Student: The target is the nucleoside-diphosphate sugar epimerase from Paenibacillus.

Target sequence: MKVQSKITKVLQHMAHTHEQMARILDAERHVAVRMSQIVHDLPDADPDFGGFSGLVESSGQVNKNIIAYLNALADLEEAMAEGVGRVIKELNGQEEE

Starting minibinder: MELERLIEAIEEFEEALERLEETSEKLEKKVERAREEDDDDDDDDAEDELEEEAQTNMDLIRAAARTLRSLRKLVEALERAER

Predicted structure:
Amino acid sequence: MKVQSKITKVLQHMAHTHEQMARILDAERHVAVRMSQIVHDLPDADPDFGGFSGLVESSGQVNKNIIAYLNALADLEEAMAEGVGRVIKELNGQEEE
Amino acid sequence: MELERLIEAIEEFEEALERLEETSEKLEKKVERAREEDDDDDDDDAEDELEEEAQTNMDLIRAAARTLRSLRKLVEALERAER
Repeated sequence: MKVQSKITKVLQHMAHTHEQMARILDAERHVAVRMSQIVHDLPDADPDFGGFSGLVESSGQVNKNIIAYLNALADLEEAMAEGVGRVIKELNGQEEE
Repeated sequence: MELERLIEAIEEFEEALERLEETSEKLEKKVERAREEDDDDDDDDAEDELEEEAQTNMDLIRAAARTLRSLRKLVEALERAER
């Protein structure tokens, strides 16, 4: 029971994490849209706010951090899937046979 | 229930990734088009910055796709466990 409760908590955290990552990807989409809008006048462009143009460049730096996080998350998820699959397959195989 | 919530999160993540991928491809095409129209030295600096950011977006998409793949494997393993 305590092990199952911890697994449920992990699944809840993973669902929440990936929902938040979806929001981050959507924010990055909006940044890419903004960049597409200004590419025509980029050399002479003075974005509405100088902070907005800096935000676009800062998005590139933030993306590198997010990439590292996503790769670490994928490593963890892959390891969890292998472990869960092996344990469950052994247990189910023993019970069914 | 917890698996259903995780599956919903996967779908939402995948949709956001697809939208980002479409927008990033449009951005790359616009940058490429701008280079073809001017092909001047002044455009090199601005287009280089945009091209680098477009490339970073593509790297982000690759990392997210890898995460989706790993997460799908986990969900499938957990669904088998519920039987």

All structures and effects here are computed rather than measured, and rest on how a structure prediction model judges the interface.

What does R66I+L74M, in the binder's second helix, do?

Tutor: The variant is less likely to bind, by the model, which cannot place it confidently. R66 hydrogen-bonds to the target's N71 and forms salt bridges with D75 and E78, none of which isoleucine can do. L74 lies against the target's M14, M80 and A81. Losing arginine's polar network is a plausible cause, but methionine may contribute. The starting design stays.

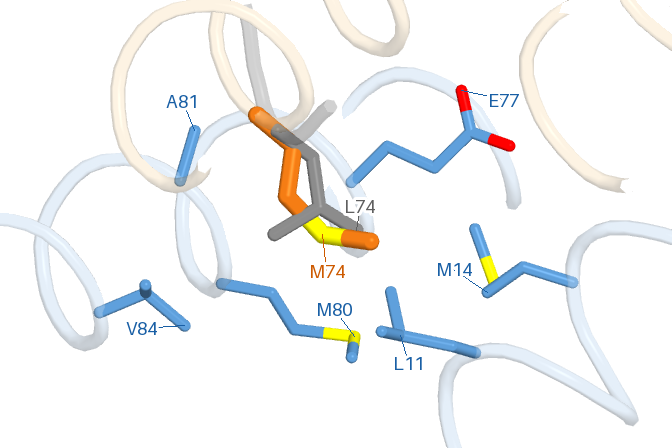
L74M beside the target's M14, M80 and A81, with the old side chain gray, the new one orange and target residues blue. Only one of the repeated predictions is pictured each time, with dashes for its possible hydrogen bonds; only those that persist from model to model count as bonds in the text.

Student: And E12Q+A64E, one change in each helix?

Tutor: This pair also makes binding less likely, and the predicted placement is uncertain. E12 only grazes the target's E19 and A22, as A64 does L25 and L70. A larger, charged residue beside those leucines may be costly, though the two changes cannot be separated. Neither is kept.

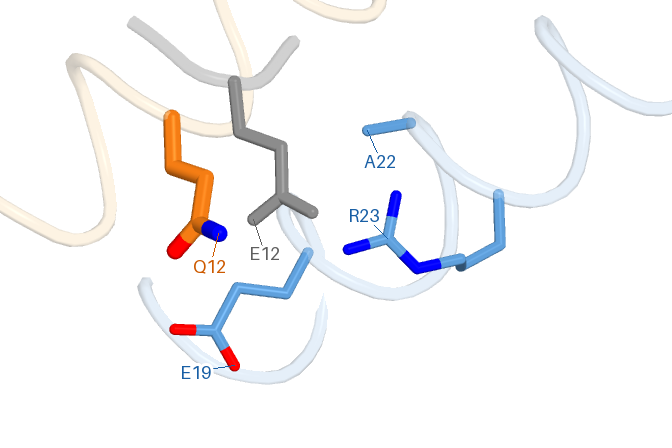
E12Q near the target's E19, A22 and R23, with the variant laid onto the earlier design's pose.

Student: What about A9I+L71T?

Tutor: The model finds it about as likely to bind. In the first helix, I9 retains alanine's contacts with the target's A15 and E19 and adds H18. In the second, T71 hydrogen-bonds to the target's H18 and E77, where leucine simply rested against them. However, the binder's R5 loses the target's A15, and its S70 loses E78. Gains and losses may cancel, and the starting design remains.

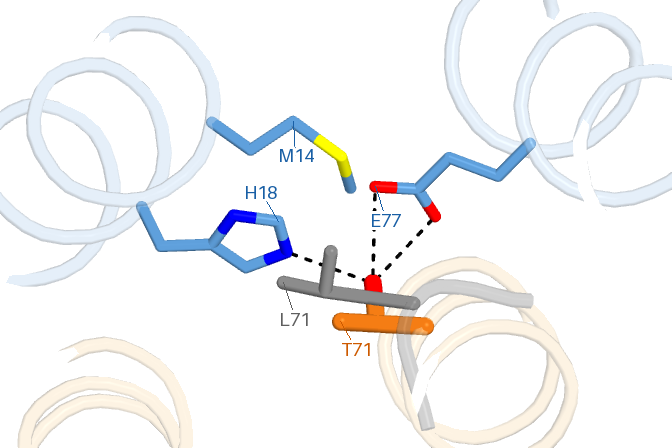
L71T with the target's M14, H18 and E77.

Student: How does E2A+R19N, in the first helix, fare?

Tutor: It is more likely to bind, by the model, and becomes the best design so far. A2 still meets the target's T8 and L11 but gives up Q12. N19 scarcely reaches the target's R29, which arginine lay against. Removing a positive charge beside R29 may relieve repulsion, although neither change is tested alone.

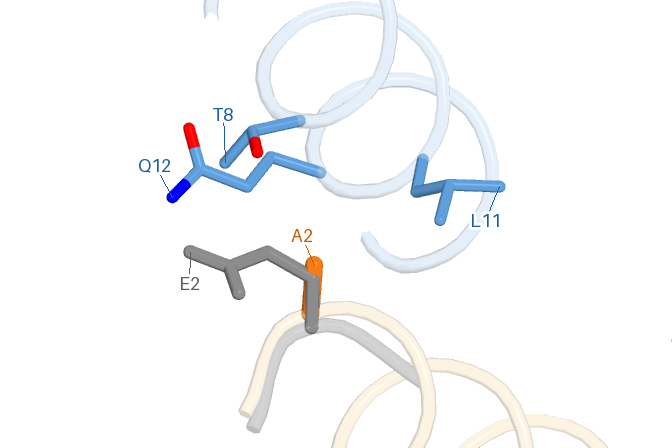
E2A with the target's T8, L11 and Q12.

Student: With those carried forward, what does L60I do?

Tutor: Binding becomes less likely in the prediction, so leucine stays. From the second helix, L60 touches the target's L25, E28, I66 and I67. Isoleucine gains N63 but loses L25, and the binder's T67 loses its packing against the target's L70. Branching next to the backbone may fit this largely hydrophobic patch poorly.

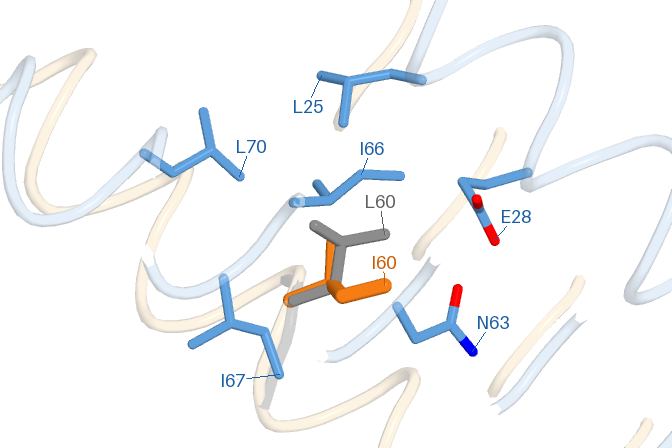
L60I among the target's L25, E28, N63, I66 and I67.

Student: And E49D, earlier in that helix?

Tutor: The predicted chance of binding hardly moves. E49 touches and hydrogen-bonds to the target's S53, while the shorter aspartate only brushes V56. That hydrogen bond seems dispensable here. The change is not adopted.

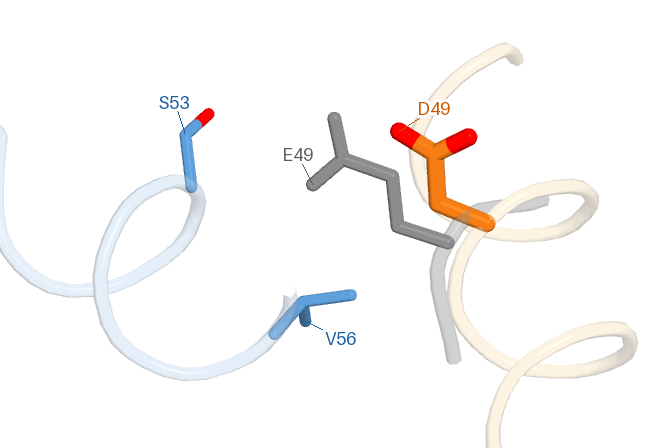
E49D near the target's S53 and V56.

Student: What happens with F13V in the first helix?

Tutor: The model sees little difference, and F13 stays. The ring contacts the target's M21 and L25, whereas valine contacts H18, M21 and A22. The binder's A64 now meets the target's L25, and its T67 trades packing on L70 for M21, so neighbors may compensate for the smaller side chain.

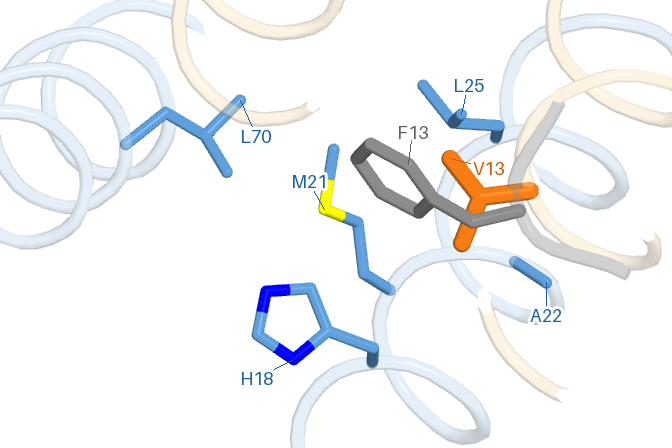
F13V with the target's H18, M21, A22 and L25.

Student: Back at position 60, what about L60M?

Tutor: It is about as likely to bind, by the model, and is not kept. Methionine preserves leucine's contacts with the target's L25, E28, I66 and I67, and adds N63. Since isoleucine loses L25 and fares worse, reaching that leucine may be what this position needs.

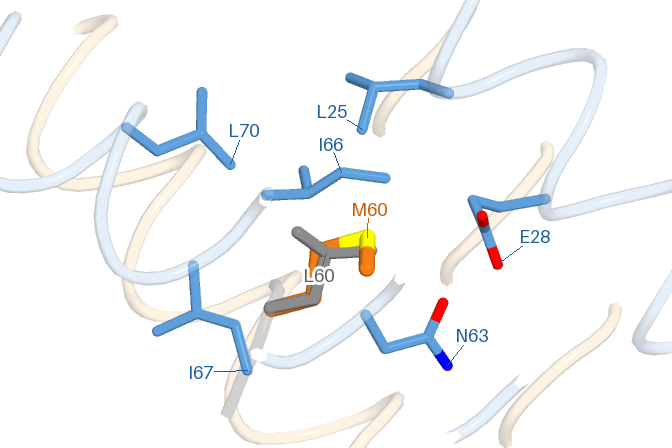
L60M among the target's L25, E28, N63, I66 and I67.

Student: What comes of L3E+E49R?

Tutor: The model rates this variant less likely to bind, so it is set aside. The contacts do not explain why: R49 keeps the hydrogen bond to the target's S53, meets V56 and forms a salt bridge with E57. Position 3, near the binder's start, only skims the target's L11 either way. Replacing its leucine with a charge might disturb the binder's own packing, but that is conjecture.

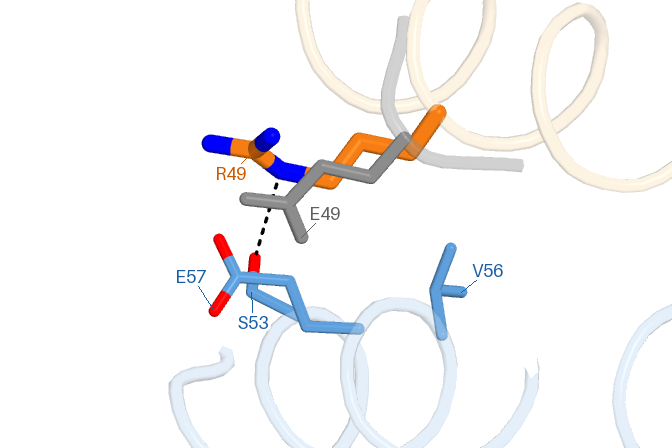
E49R with the target's S53, V56 and E57.

Student: And I10A+L71T?

Tutor: Together they make binding more likely, by the model, giving a new best design so far. T71 again adds hydrogen bonds to the target's H18 and E77. I10 had no consistent target contact, while A10 lightly touches H18, and the binder's L6 and F13 now settle against that histidine. Alanine may make room around it. L71T gives no net gain alongside A9I, so the credit belongs to this pair.

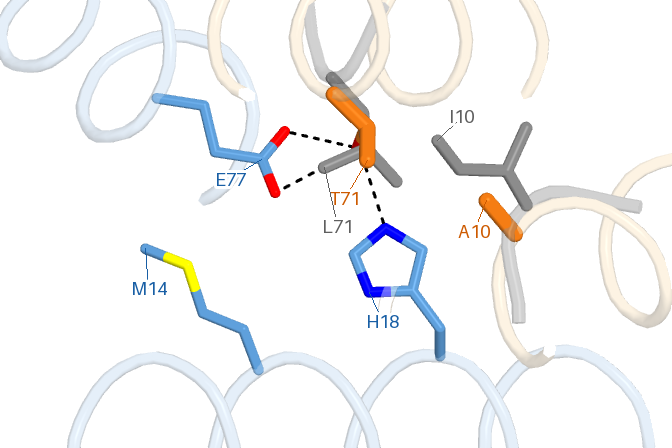
L71T and I10A with the target's M14, H18 and E77.

Student: Building on that pair, what does V31A do?

Tutor: Predicted binding is less likely, and valine is retained. Late in the first helix, V31 just reaches the target's V39, while alanine has no lasting contact. The binder's K30 gains a hydrogen bond to the target's S36, but its T23 and L27 lose V33 and M35. Valine may help seat this stretch of helix.

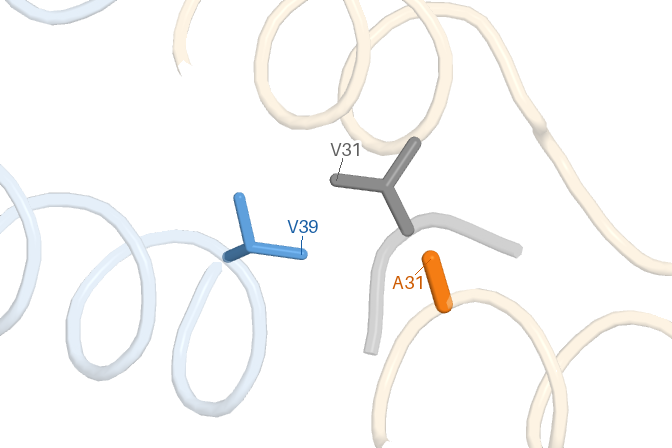
V31A near the target's V39.

Student: What about D38F, at the end of that helix?

Tutor: This variant is more likely to bind in the model's view, and takes over as the best design so far. Aspartate has no regular partner on the target, but phenylalanine lies against L42, plausibly extending the hydrophobic interface. Farther away, the binder's F13 gains the target's L70 and L73, although a few other contacts disappear.

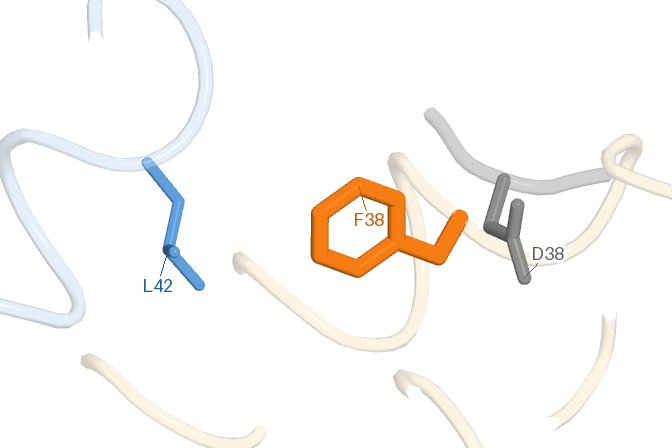
D38F beside the target's L42, with the old binder laid onto the new pose.

Student: With F38 in place, how does E53V fare?

Tutor: It is far less likely to bind, by the model, and no reliable arrangement emerges. From the second helix, E53 lies against the target's M35. Valine may be too short to reach it, and its branching next to the backbone suits helices poorly. The change is dropped.

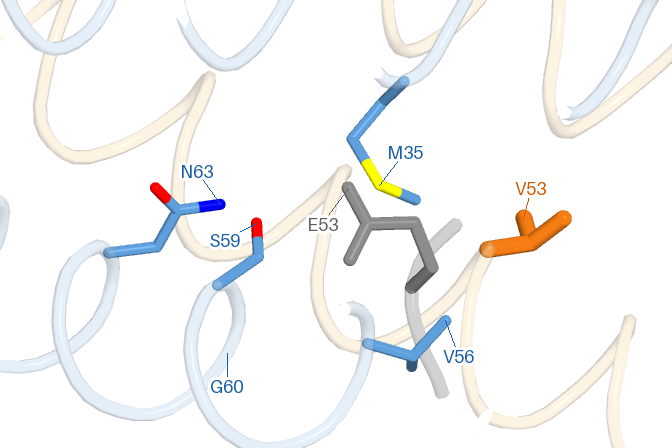
E53V near the target's M35, V56, G60 and N63, with the variant laid onto the earlier design's pose.

Student: And S70E, farther along that helix?

Tutor: The predicted likelihood of binding falls sharply, so serine stays. S70 fits against the target's A74 and E78 and hydrogen-bonds to E77. Glutamate keeps the A74 contact, loses the bond and brings a negative charge close to E78, which probably repels it. The binder's F13 and F38 also lose contacts.

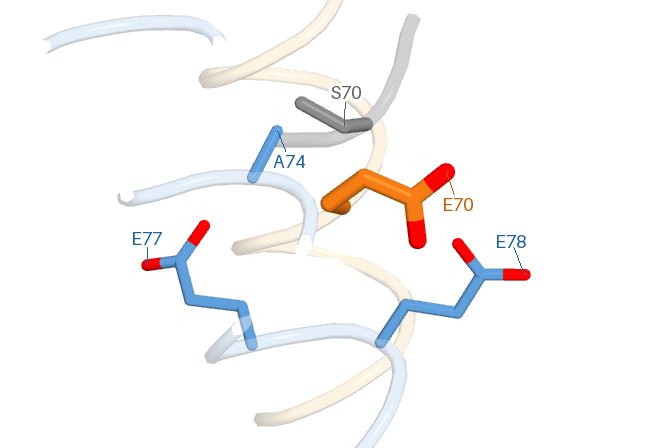
S70E with the target's A74, E77 and E78.

Student: What does E53L do?

Tutor: By the model it is more likely to bind, and it becomes the best design so far. Like glutamate, leucine contacts the target's M35, but it offers that methionine an uncharged, hydrophobic surface. The binder's E37 also gains the target's P43, while its K30 and T56 lose S36 and N63. Given valine's result, length and shape seem to matter as well as hydrophobicity.

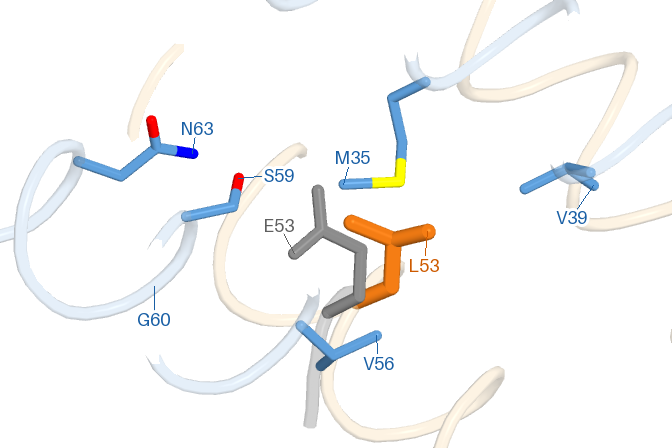
E53L with the target's M35, V39, V56 and N63.

Student: From there, what about E37R+T67V?

Tutor: Binding is much less likely in the prediction, and both changes are discarded. At the end of the first helix, R37 trades contact with the target's P43 for a salt bridge with D44. In the second, V67 still touches the target's L70 and exchanges A74 for L73, but lacks the hydroxyl that bonded to L70's backbone. The binder shifts, and its L17 and L20 lose the target's L25. The missing hydroxyl may matter, but either change could be responsible.

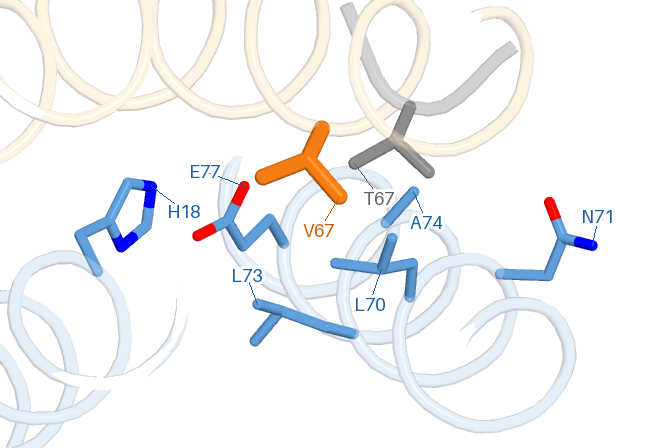
T67V with the target's L70, L73 and A74.

Student: What does E49D do in the present design?

Tutor: The model's likelihood of binding is essentially unchanged. This time both acids touch the target's F52 and S53 and hydrogen-bond to S53, so either length appears adequate. E49 remains.

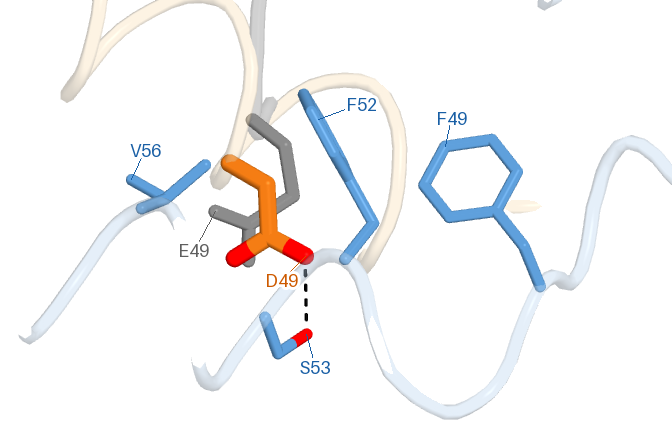
E49D with the target's F49, F52, S53 and V56.

Student: And L74I, late in the second helix?

Tutor: That variant is far less likely to bind, by the model, and leucine stays. L74 rests against the target's E77, M80 and A81. Isoleucine swaps M80 for M14, while the binder's F13 loses the target's L70 and L73, and its V31 loses V39. The different branching may alter how the whole binder sits, despite some contacts gained elsewhere.

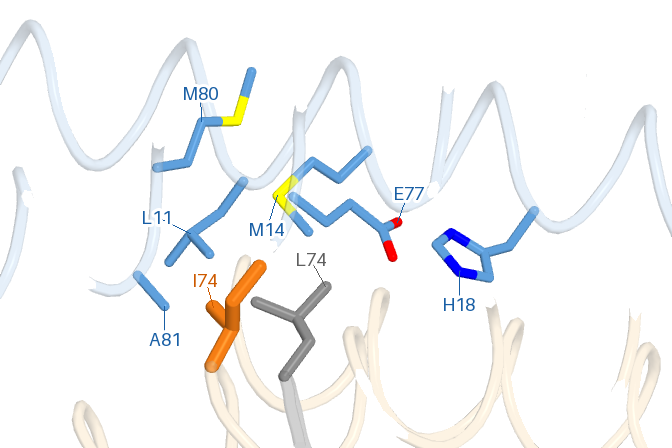
L74I among the target's M14, E77, M80 and A81.

Student: Which design is best overall?

Tutor: The one carrying E2A+I10A+R19N+D38F+E53L+L71T. The model places it confidently and finds it far more likely to bind than the starting design.

Final sequence: MALERLIEAAEEFEEALENLEETSEKLEKKVERAREEFDDDDDDDAEDELEELAQTNMDLIRAAARTLRSTRKLVEALERAER

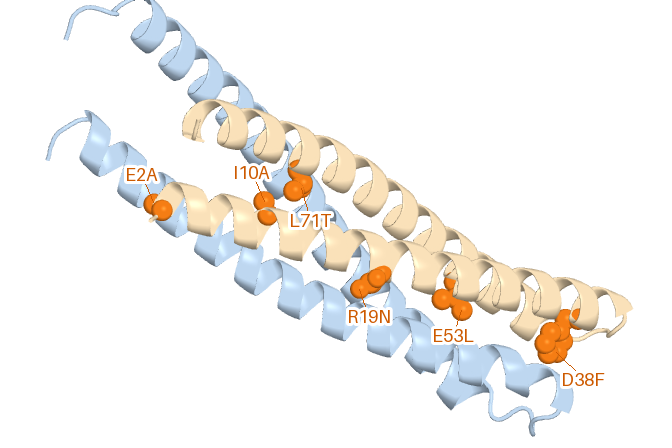
The final complex, with the target pale blue, the binder pale orange and side chains that differ from the start as orange spheres.

Student: What does this target want from a binder?

Tutor: The predictions favor two helices presenting a long hydrophobic face. On the first, F13, L17 and L20 gather around the target's L25, and L27 meets M35, though valine is tolerated at 13. V31 against the target's V39 and F38 against L42 extend that face. On the second helix, they favor leucine at 53 against the target's M35, leucine or methionine at 60 reaching L25, I66 and I67, and leucine at 74 against M80.

Polar groups complete the modelled interface. The binder's R66 engages the target's N71, D75 and E78, T67 bonds to the backbone of L70, and the small hydroxyl side chains of S70 and T71 bond to E77. Only serine's contribution is tested alone. Alanines at 2 and 10 and asparagine at 19 are favored as parts of paired changes, while position 49 accepts either acid.

The predictions argue against valine at 53, isoleucine at 60 or 74, shrinking V31, and putting a negative charge at 70 beside the target's glutamates. A new salt bridge is no assurance of better predicted binding, since the variants that add one at 37 or 49, each with a second change, both fare worse.